# Single-residue swaps in a nanobody against ribosomal protein uL24

The target is large ribosomal subunit protein uL24 from *Staphylococcus aureus*.

Target sequence: MHIKKGDNVKVIAGKDKGKEGKVIATLPKKDRVVVEGVNIMKKHQKPTQLNPEGGILETEAAIHVSNVQLLDPKTNEPTRVGYKFVDGKKVRIAKKSGEEIKSNN

Starting nanobody, numbered sequentially along the chain: EVQLVESGGGLVQPGRSLTLSCAASGFTFSRNPSGWYRQAPGKQRELVAAIVNSRTNYADSVKGRFTISRDNAKNSIYLQMNSLRPEDTALYYCAAERVTIYSLEPYWGQGTQVTVSS

The two are predicted to dock like this:
């Protein structure tokens, strides 16, 4: 899966199309990601000190990676991902700009 | 990387007021539980105030004197502390829980000192 935690992505399909956000978790075996502010669903939270009553919170659920595209770090536009070697290591690049896509994990 | 940065602490006289602020980066307060803890020397860390959506909760010792609030546009939470007493002297920590369908991750700030003394 070419998307990593900390990446900025844009939703390109589905009910959240057009939203942009940071990847806050990945589920590589299911080809799914959790994006901040995207696919908001209800979760029953058990009581905690910061939420002593618990109850229903609206939280992000995973979406399939085919519904998102990485944002070019130079142009902040959706981009396809290429690869190149830097210091013997394979790194992701935005295809149009050639800029390296670094994770802000 | 999540960072919670507290500010607004200091030395104040009893009966005065102080406002603490906590700004977040890499994290959004809006739907996530958040709040303030404090720890005085030789004491255990205790919850002072918490906010989840529109609900607030306070420790009994601060009810009626302290008010927690959230400004989603500034991605910040605040603690308005009125009628300060010497026993309010402590290191105050901003705290939050990032909640997703799959996980709950706690986060803490480094703390800001509040000292109430003549």
């Amino acid at each position: 899966m070419h998307i990593k935690k900390g990446d900025n992505v844009k939703v390109i399909a589905g009910k959240d199309k057009g939203k942009e956000g940071k990847v806050i978790a990945t589920l590589p075996k299911k080809d799914r990601v959790v994006v901040e502010g995207v696919n908001i669903m209800k979760k029953h939270q058990k009581p905690t000190q910061l939420n002593p009553e618990g109850g229903i919170l609206e939280t992000e659920a995973a979406i399939h990676v085919s519904n998102v595209q990485l944002l070019d770090p130079k142009t902040n536009e959706p981009t396809r991902v290429g690869y190149k070697f830097v210091d013997g290591k394979k790194v992701r690049i935005a295809k149009k700009s050639g800029e390296e896509i670094k994770s802000n994990n | 990387e999540v960072q919670l940065v507290e500010s607004g602490g200091g030395l104040v006289q009893p009966g005065r007021s102080l406002t603490l602020s906590c700004a977040a980066s890499g994290f959004t307060f809006s739907r996530n539980p958040s709040g303030w803890y404090r720890q005085a020397p030789g004491k255990q860390r205790e919850l002072v105030a918490a906010i989840v959506n529109s609900r607030t909760n306070y420790a009994d010792s601060v009810k009626g004197r302290f008010t927690i609030s959230r400004d989603n546009a500034k991605n910040s939470i605040y603690l308005q502390m009125n009628s300060l007493r010497p026993e309010d002297t402590a290191l105050y920590y901003c705290a939050a829980e990032r909640v997703t369908i799959y996980s709950l991750e706690p986060y803490w700030g480094q703390g800001t000192q509040v000292t109430v003394s003549s």

All structures, and all verdicts on whether a swap strengthens, weakens or maintains binding, are computed rather than measured.

## p.Val52Ala

The CDR2 swap p.Val52Ala leaves predicted binding about the same, so the starting design stays. Alanine rests against target Asn51 as valine does, which suggests that this contact needs little bulk.

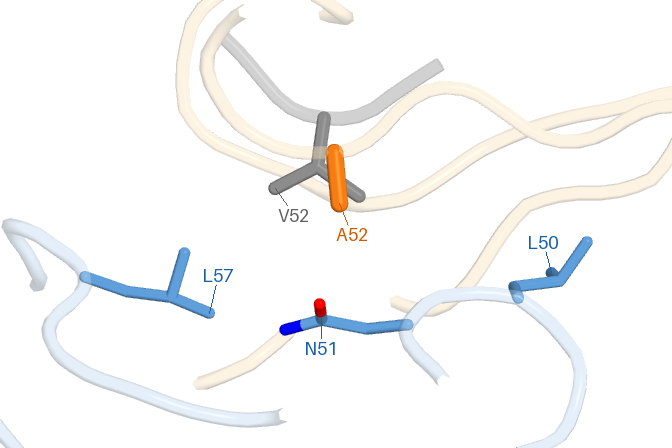
The p.Val52Ala swap, with the old side chain gray, the new one orange, and target Leu50, Asn51 and Leu57 blue. In every panel, a dashed line is a polar contact in that particular model; the description keeps to bonds found in a majority of the models.

## p.Ala95Trp

With p.Ala95Trp in CDR3, the nanobody is a poorer predicted binder, and the swap is dropped. Alanine only grazes target Leu50. There may be no room for tryptophan, but the variant yields no reliable model of the complex in which to check this.

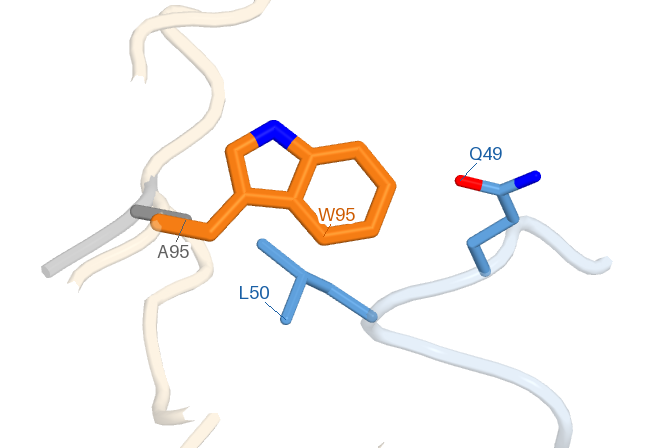
The p.Ala95Trp swap beside target Gln49 and Leu50.

## p.Ile101Pro

The CDR3 variant p.Ile101Pro is predicted to bind more tightly and becomes the best design so far. Proline keeps isoleucine's packing against target Lys43 and Ala61 but loses the backbone hydrogen bond to Glu60. Nearby, binder Val99 reaches target Gln45 and binder Tyr102 bonds to the backbone of target Ala62, while binder Thr100 loses its bond to target Lys43. The benefit may come from how the loop settles as a whole.

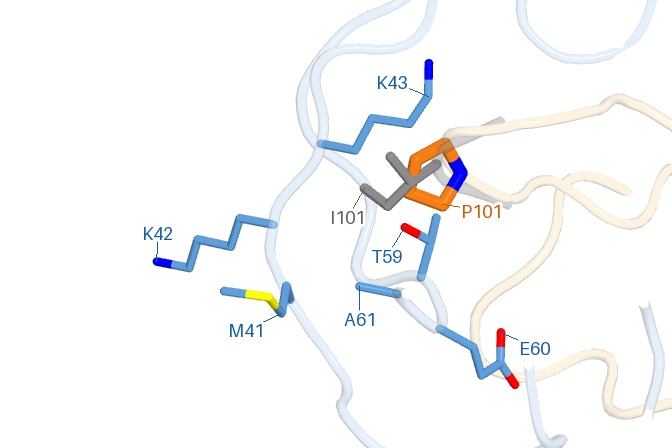
The p.Ile101Pro swap with target Lys43, Glu60 and Ala61.

## p.Val99Thr

Predicted binding holds steady with p.Val99Thr in CDR3, and valine stays. Valine lies against target Gln45, Leu57 and Thr59, whereas the similarly shaped but polar threonine touches Lys43 and hydrogen-bonds to Gln45. The new bond may offset the lost packing.

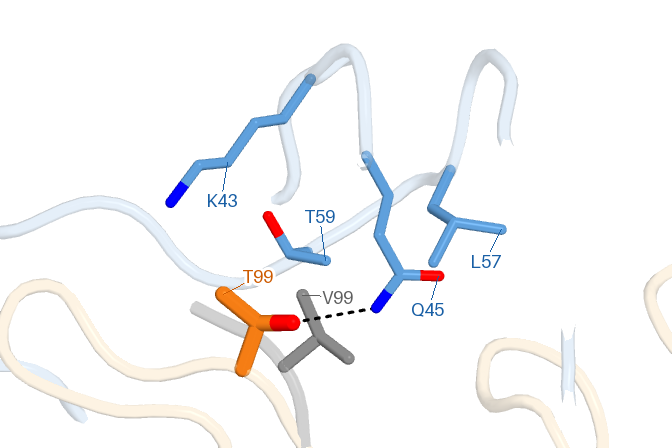
The p.Val99Thr swap among target Lys43, Gln45, Leu57 and Thr59.

## p.Asn53Phe

The CDR2 swap p.Asn53Phe gives a poorer predicted binder and is set aside. Asparagine sits at the edge of target Ile56 and Leu57, and phenylalanine finds no stable contact. Binder Pro33 also loses its contact with target Leu57, so the ring may disturb its neighbors without contributing anything itself.

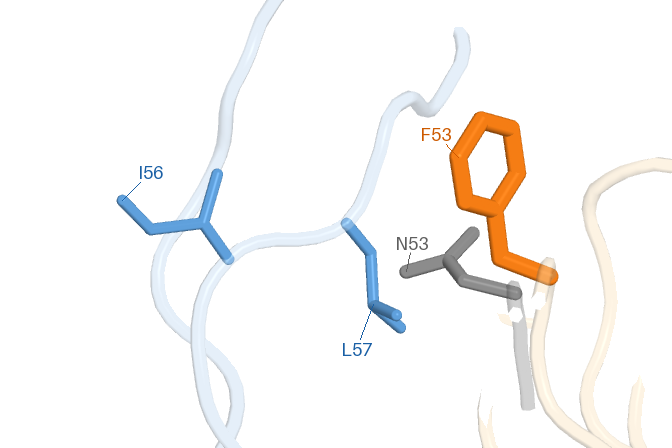
The p.Asn53Phe swap near target Ile56 and Leu57.

## p.Thr28Asn

With p.Thr28Asn in CDR1, the design is a slightly better predicted binder, and the swap is carried forward. Threonine hydrogen-bonds to target Glu36, which asparagine hardly reaches. The contacts do not explain this small gain.

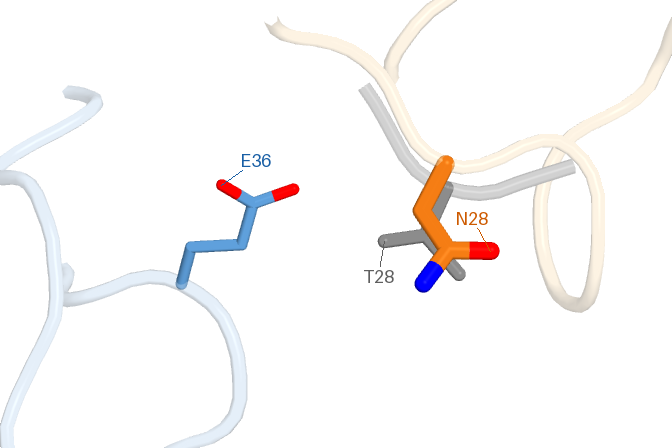
The p.Thr28Asn swap beside target Glu36.

## p.Pro101Met

The CDR3 variant p.Pro101Met is predicted to bind more tightly than the best design so far and replaces it. In this background proline contacts only target Ala61. Methionine lies along Lys43, Glu60 and Ala61 and, having the backbone NH that proline lacks, restores the main-chain hydrogen bond to Glu60. Binder Thr100 also gains contacts with target Val34 and Lys43. A flexible, nonpolar chain probably fits well against the hydrocarbon stems of the target's lysine and glutamate.

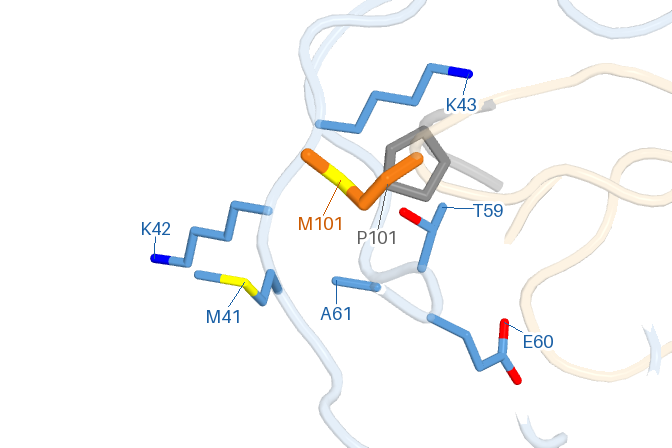
The p.Pro101Met swap with target Lys43, Glu60 and Ala61.

## p.Arg98Leu

Introducing p.Arg98Leu into CDR3 makes a poorer predicted binder, so arginine stays. Arginine leans on target Ile24, although it lies near the like charge of target Lys5. Leucine removes that charge but scarcely meets Ile24, suggesting that reach matters more here than relief of repulsion.

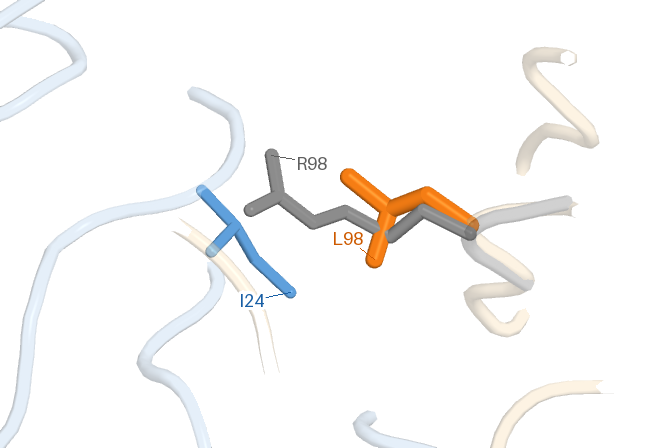
The p.Arg98Leu swap next to target Ile24.

## p.Met101Glu

The CDR3 variant p.Met101Glu is predicted to bind more weakly and is not kept. Glutamate preserves the backbone bond to target Glu60 and the contact with Ala61, and adds a hydrogen bond to the Ala62 backbone. However, it gives up methionine's packing against Lys43 and Glu60. That loss, perhaps with the cost of a negative charge near Glu60, appears to outweigh the added bond.

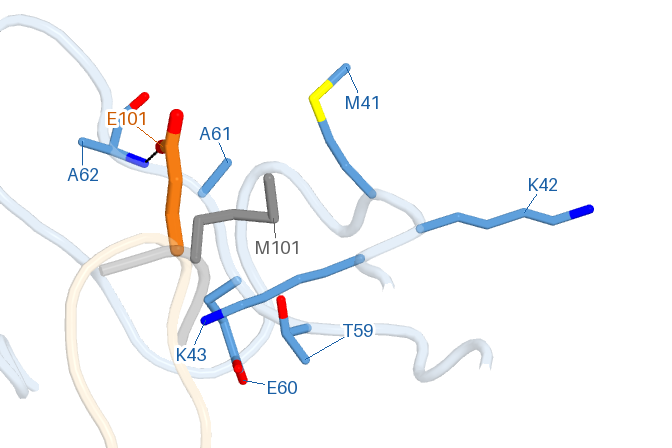
The p.Met101Glu swap among target Lys43, Glu60, Ala61 and Ala62.

## p.Met101Phe

At the same position, p.Met101Phe yields a poorer predicted binder, and methionine remains. Phenylalanine keeps methionine's contacts and extends to target Met41, Lys42 and Thr59. Among mixed changes elsewhere, binder Val99 loses target Thr59 and binder Tyr102 loses its bond to target Ala62. The rigid ring may win its wider footprint by displacing the rest of the loop.

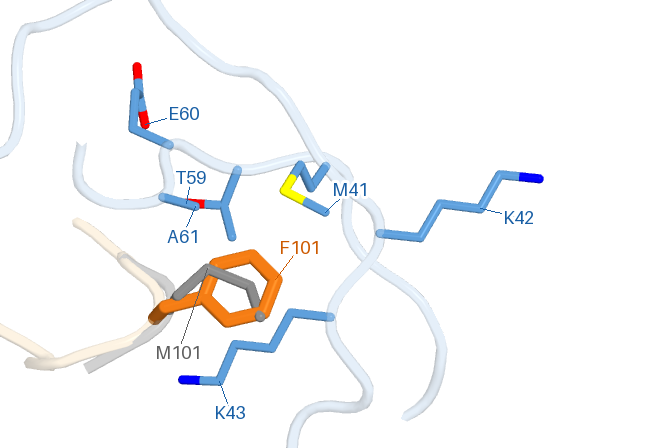
The p.Met101Phe swap with target Met41 to Lys43 and Thr59 to Ala61.

## p.Leu104Glu

With p.Leu104Glu in CDR3, the nanobody is predicted to bind slightly more tightly and becomes the best design so far. Leucine only brushes target Gln45 and Thr48, whereas glutamate forms a salt bridge with target Lys43. Binder Val99 and Met101 also gain contacts with target Thr59. Pairing the lysine's charge plausibly makes better use of a position that offered little packing.

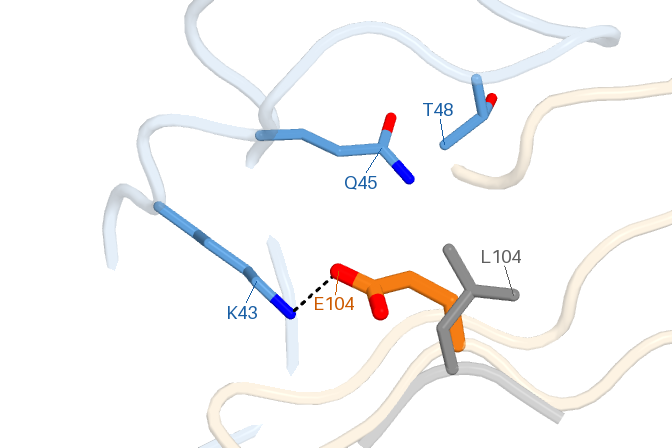
The p.Leu104Glu swap beside target Lys43, Gln45 and Thr48.

## p.Val52Met

The CDR2 variant p.Val52Met is a poorer predicted binder and is discarded. Methionine keeps the contact with target Asn51 and reaches Leu57. However, binder Pro33 loses target Leu57 and binder Arg31 loses target Glu58, so the longer side chain may crowd CDR1.

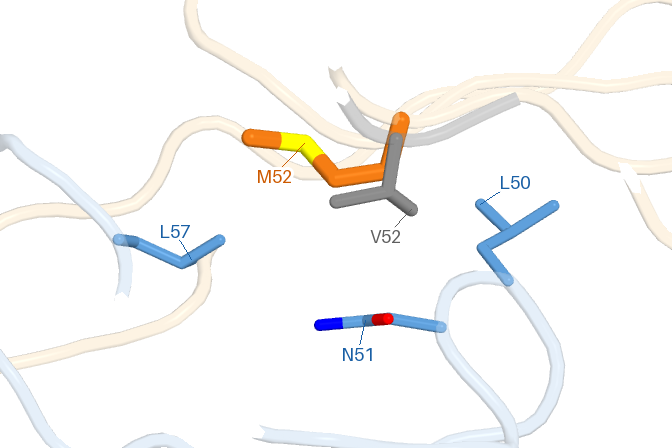
The p.Val52Met swap with target Leu50, Asn51 and Leu57.

## p.Asn53Arg

The CDR2 swap p.Asn53Arg makes little difference to predicted binding and is not adopted. Where asparagine makes only glancing contact, arginine bonds to the backbone of target Ile56 and rests on Leu57. Binder Arg31 and Arg55 each lose a bond to the target backbone, which may cancel the gain.

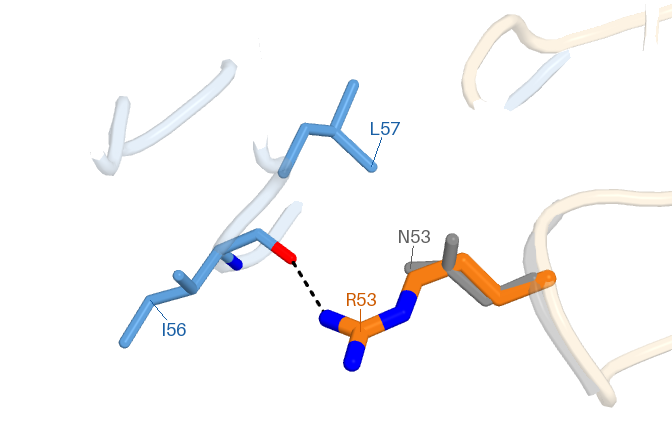
The p.Asn53Arg swap near target Ile56 and Leu57.

## p.Glu104Lys

With the CDR3 charge reversal p.Glu104Lys, the design is predicted to bind more weakly, so glutamate stays. The salt bridge to target Lys43 gives way to a contact with Thr48. The new positive charge is probably also unwelcome near the target lysine.

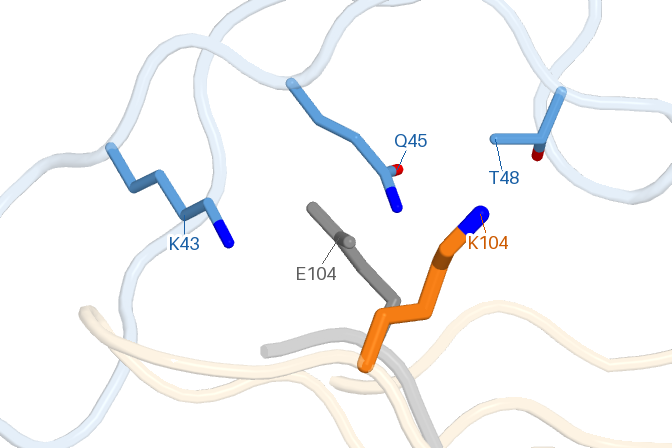
The p.Glu104Lys swap among target Lys43, Gln45 and Thr48.

## p.Glu104Ile

At the same position, p.Glu104Ile gives a comparable predicted binder, and glutamate is retained. Isoleucine trades the salt bridge with target Lys43 for packing against Gln45. The bridge therefore seems replaceable by an uncharged side chain that reaches the surface.

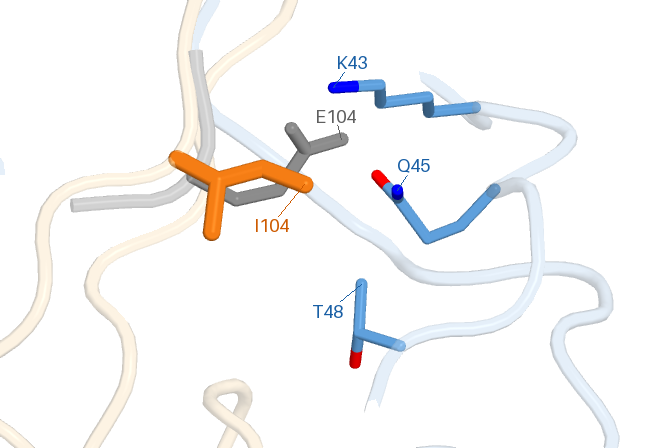
The p.Glu104Ile swap with target Lys43, Gln45 and Thr48.

## p.Val52Glu

Predicted binding is essentially unchanged by p.Val52Glu in CDR2, and valine stays. Like methionine, glutamate adds target Leu57 to the contact with Asn51, but here binder Pro33 and Arg31 keep their packing. This may be why it is better tolerated.

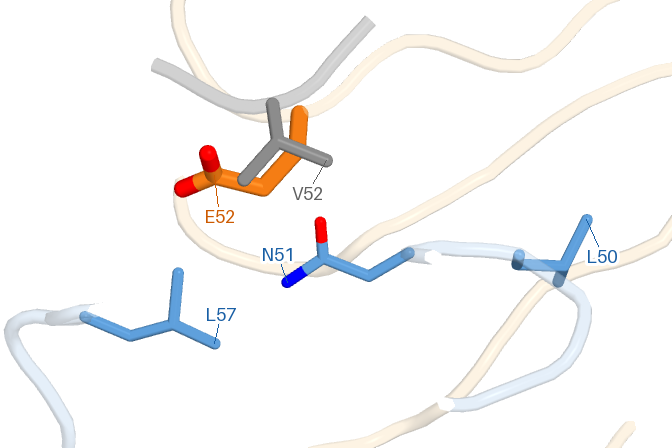
The p.Val52Glu swap beside target Leu50, Asn51 and Leu57.

## p.Asn28Thr

The CDR1 reversion p.Asn28Thr is predicted to bind about as tightly as the best design so far, which keeps asparagine. Threonine recovers the hydrogen bond to target Glu36 with no evident benefit. The earlier advantage of asparagine thus looks marginal or dependent on the background.

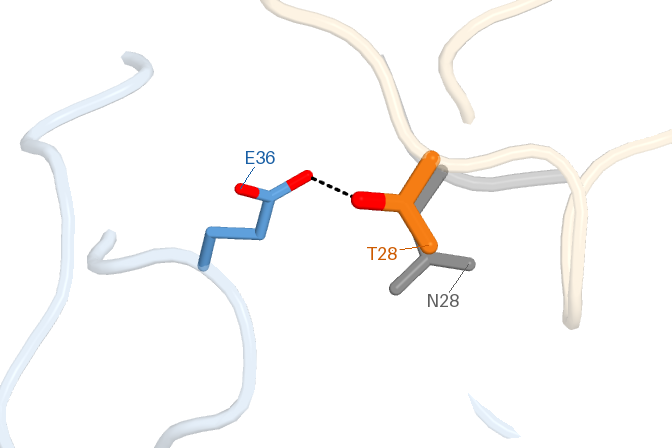
The p.Asn28Thr swap next to target Glu36.

## p.Thr28Asn, p.Ile101Met and p.Leu104Glu together

The best design overall carries these three swaps, with position 101 reaching methionine by way of proline. It is a far better predicted binder than the starting nanobody, although its modelled interface is only moderately certain.

Final sequence: EVQLVESGGGLVQPGRSLTLSCAASGFNFSRNPSGWYRQAPGKQRELVAAIVNSRTNYADSVKGRFTISRDNAKNSIYLQMNSLRPEDTALYYCAAERVTMYSEEPYWGQGTQVTVSS

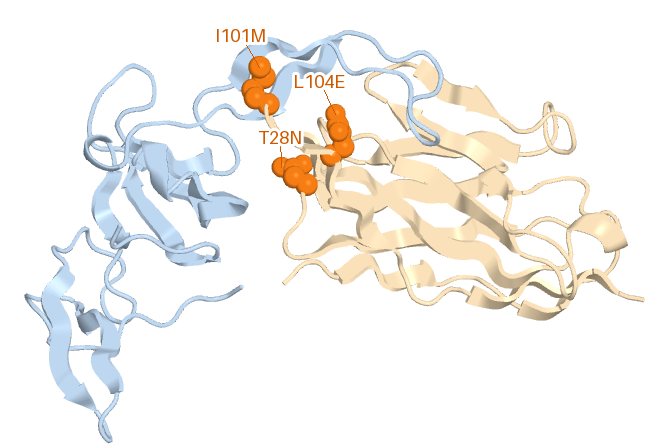
The final complex, with the target pale blue, the binder pale orange, and the side chains that differ from the start as orange spheres.

## What the predictions favor against uL24

CDR3 carries much of the modelled interface, lying against the target segments around Lys43 and Thr59 to Ala62. The clearest gains come at binder position 101, where the predictions favor flexible, nonpolar methionine over branched, cyclic, acidic or aromatic alternatives. They also favor long arginine over leucine at 98, valine or threonine at 99, and glutamate or isoleucine at 104. Binder Glu97 supplies hydrogen bonds to target Gln45 and Thr48, while binder Thr100 and Tyr102 cover nonpolar target residues including Ile24, Leu27 and Val34; alternatives at these positions are untested.

A second patch holds the target loop from Gln49 to Gly54, through binder Pro33, Tyr37, Ala50, Val52, Arg55 and Asn57, and binder Arg31 pairs with target Glu60. Of these binder positions only 52 is varied, and it accepts alanine or glutamate as readily as valine. Polar asparagine or arginine suits binder position 53, and either asparagine or threonine serves at 28.

The predictions disfavor tryptophan at binder position 95, phenylalanine at 53, methionine at 52 and lysine at 104. Extra contacts at one residue are no guarantee of tighter predicted binding, particularly when its neighbors lose theirs.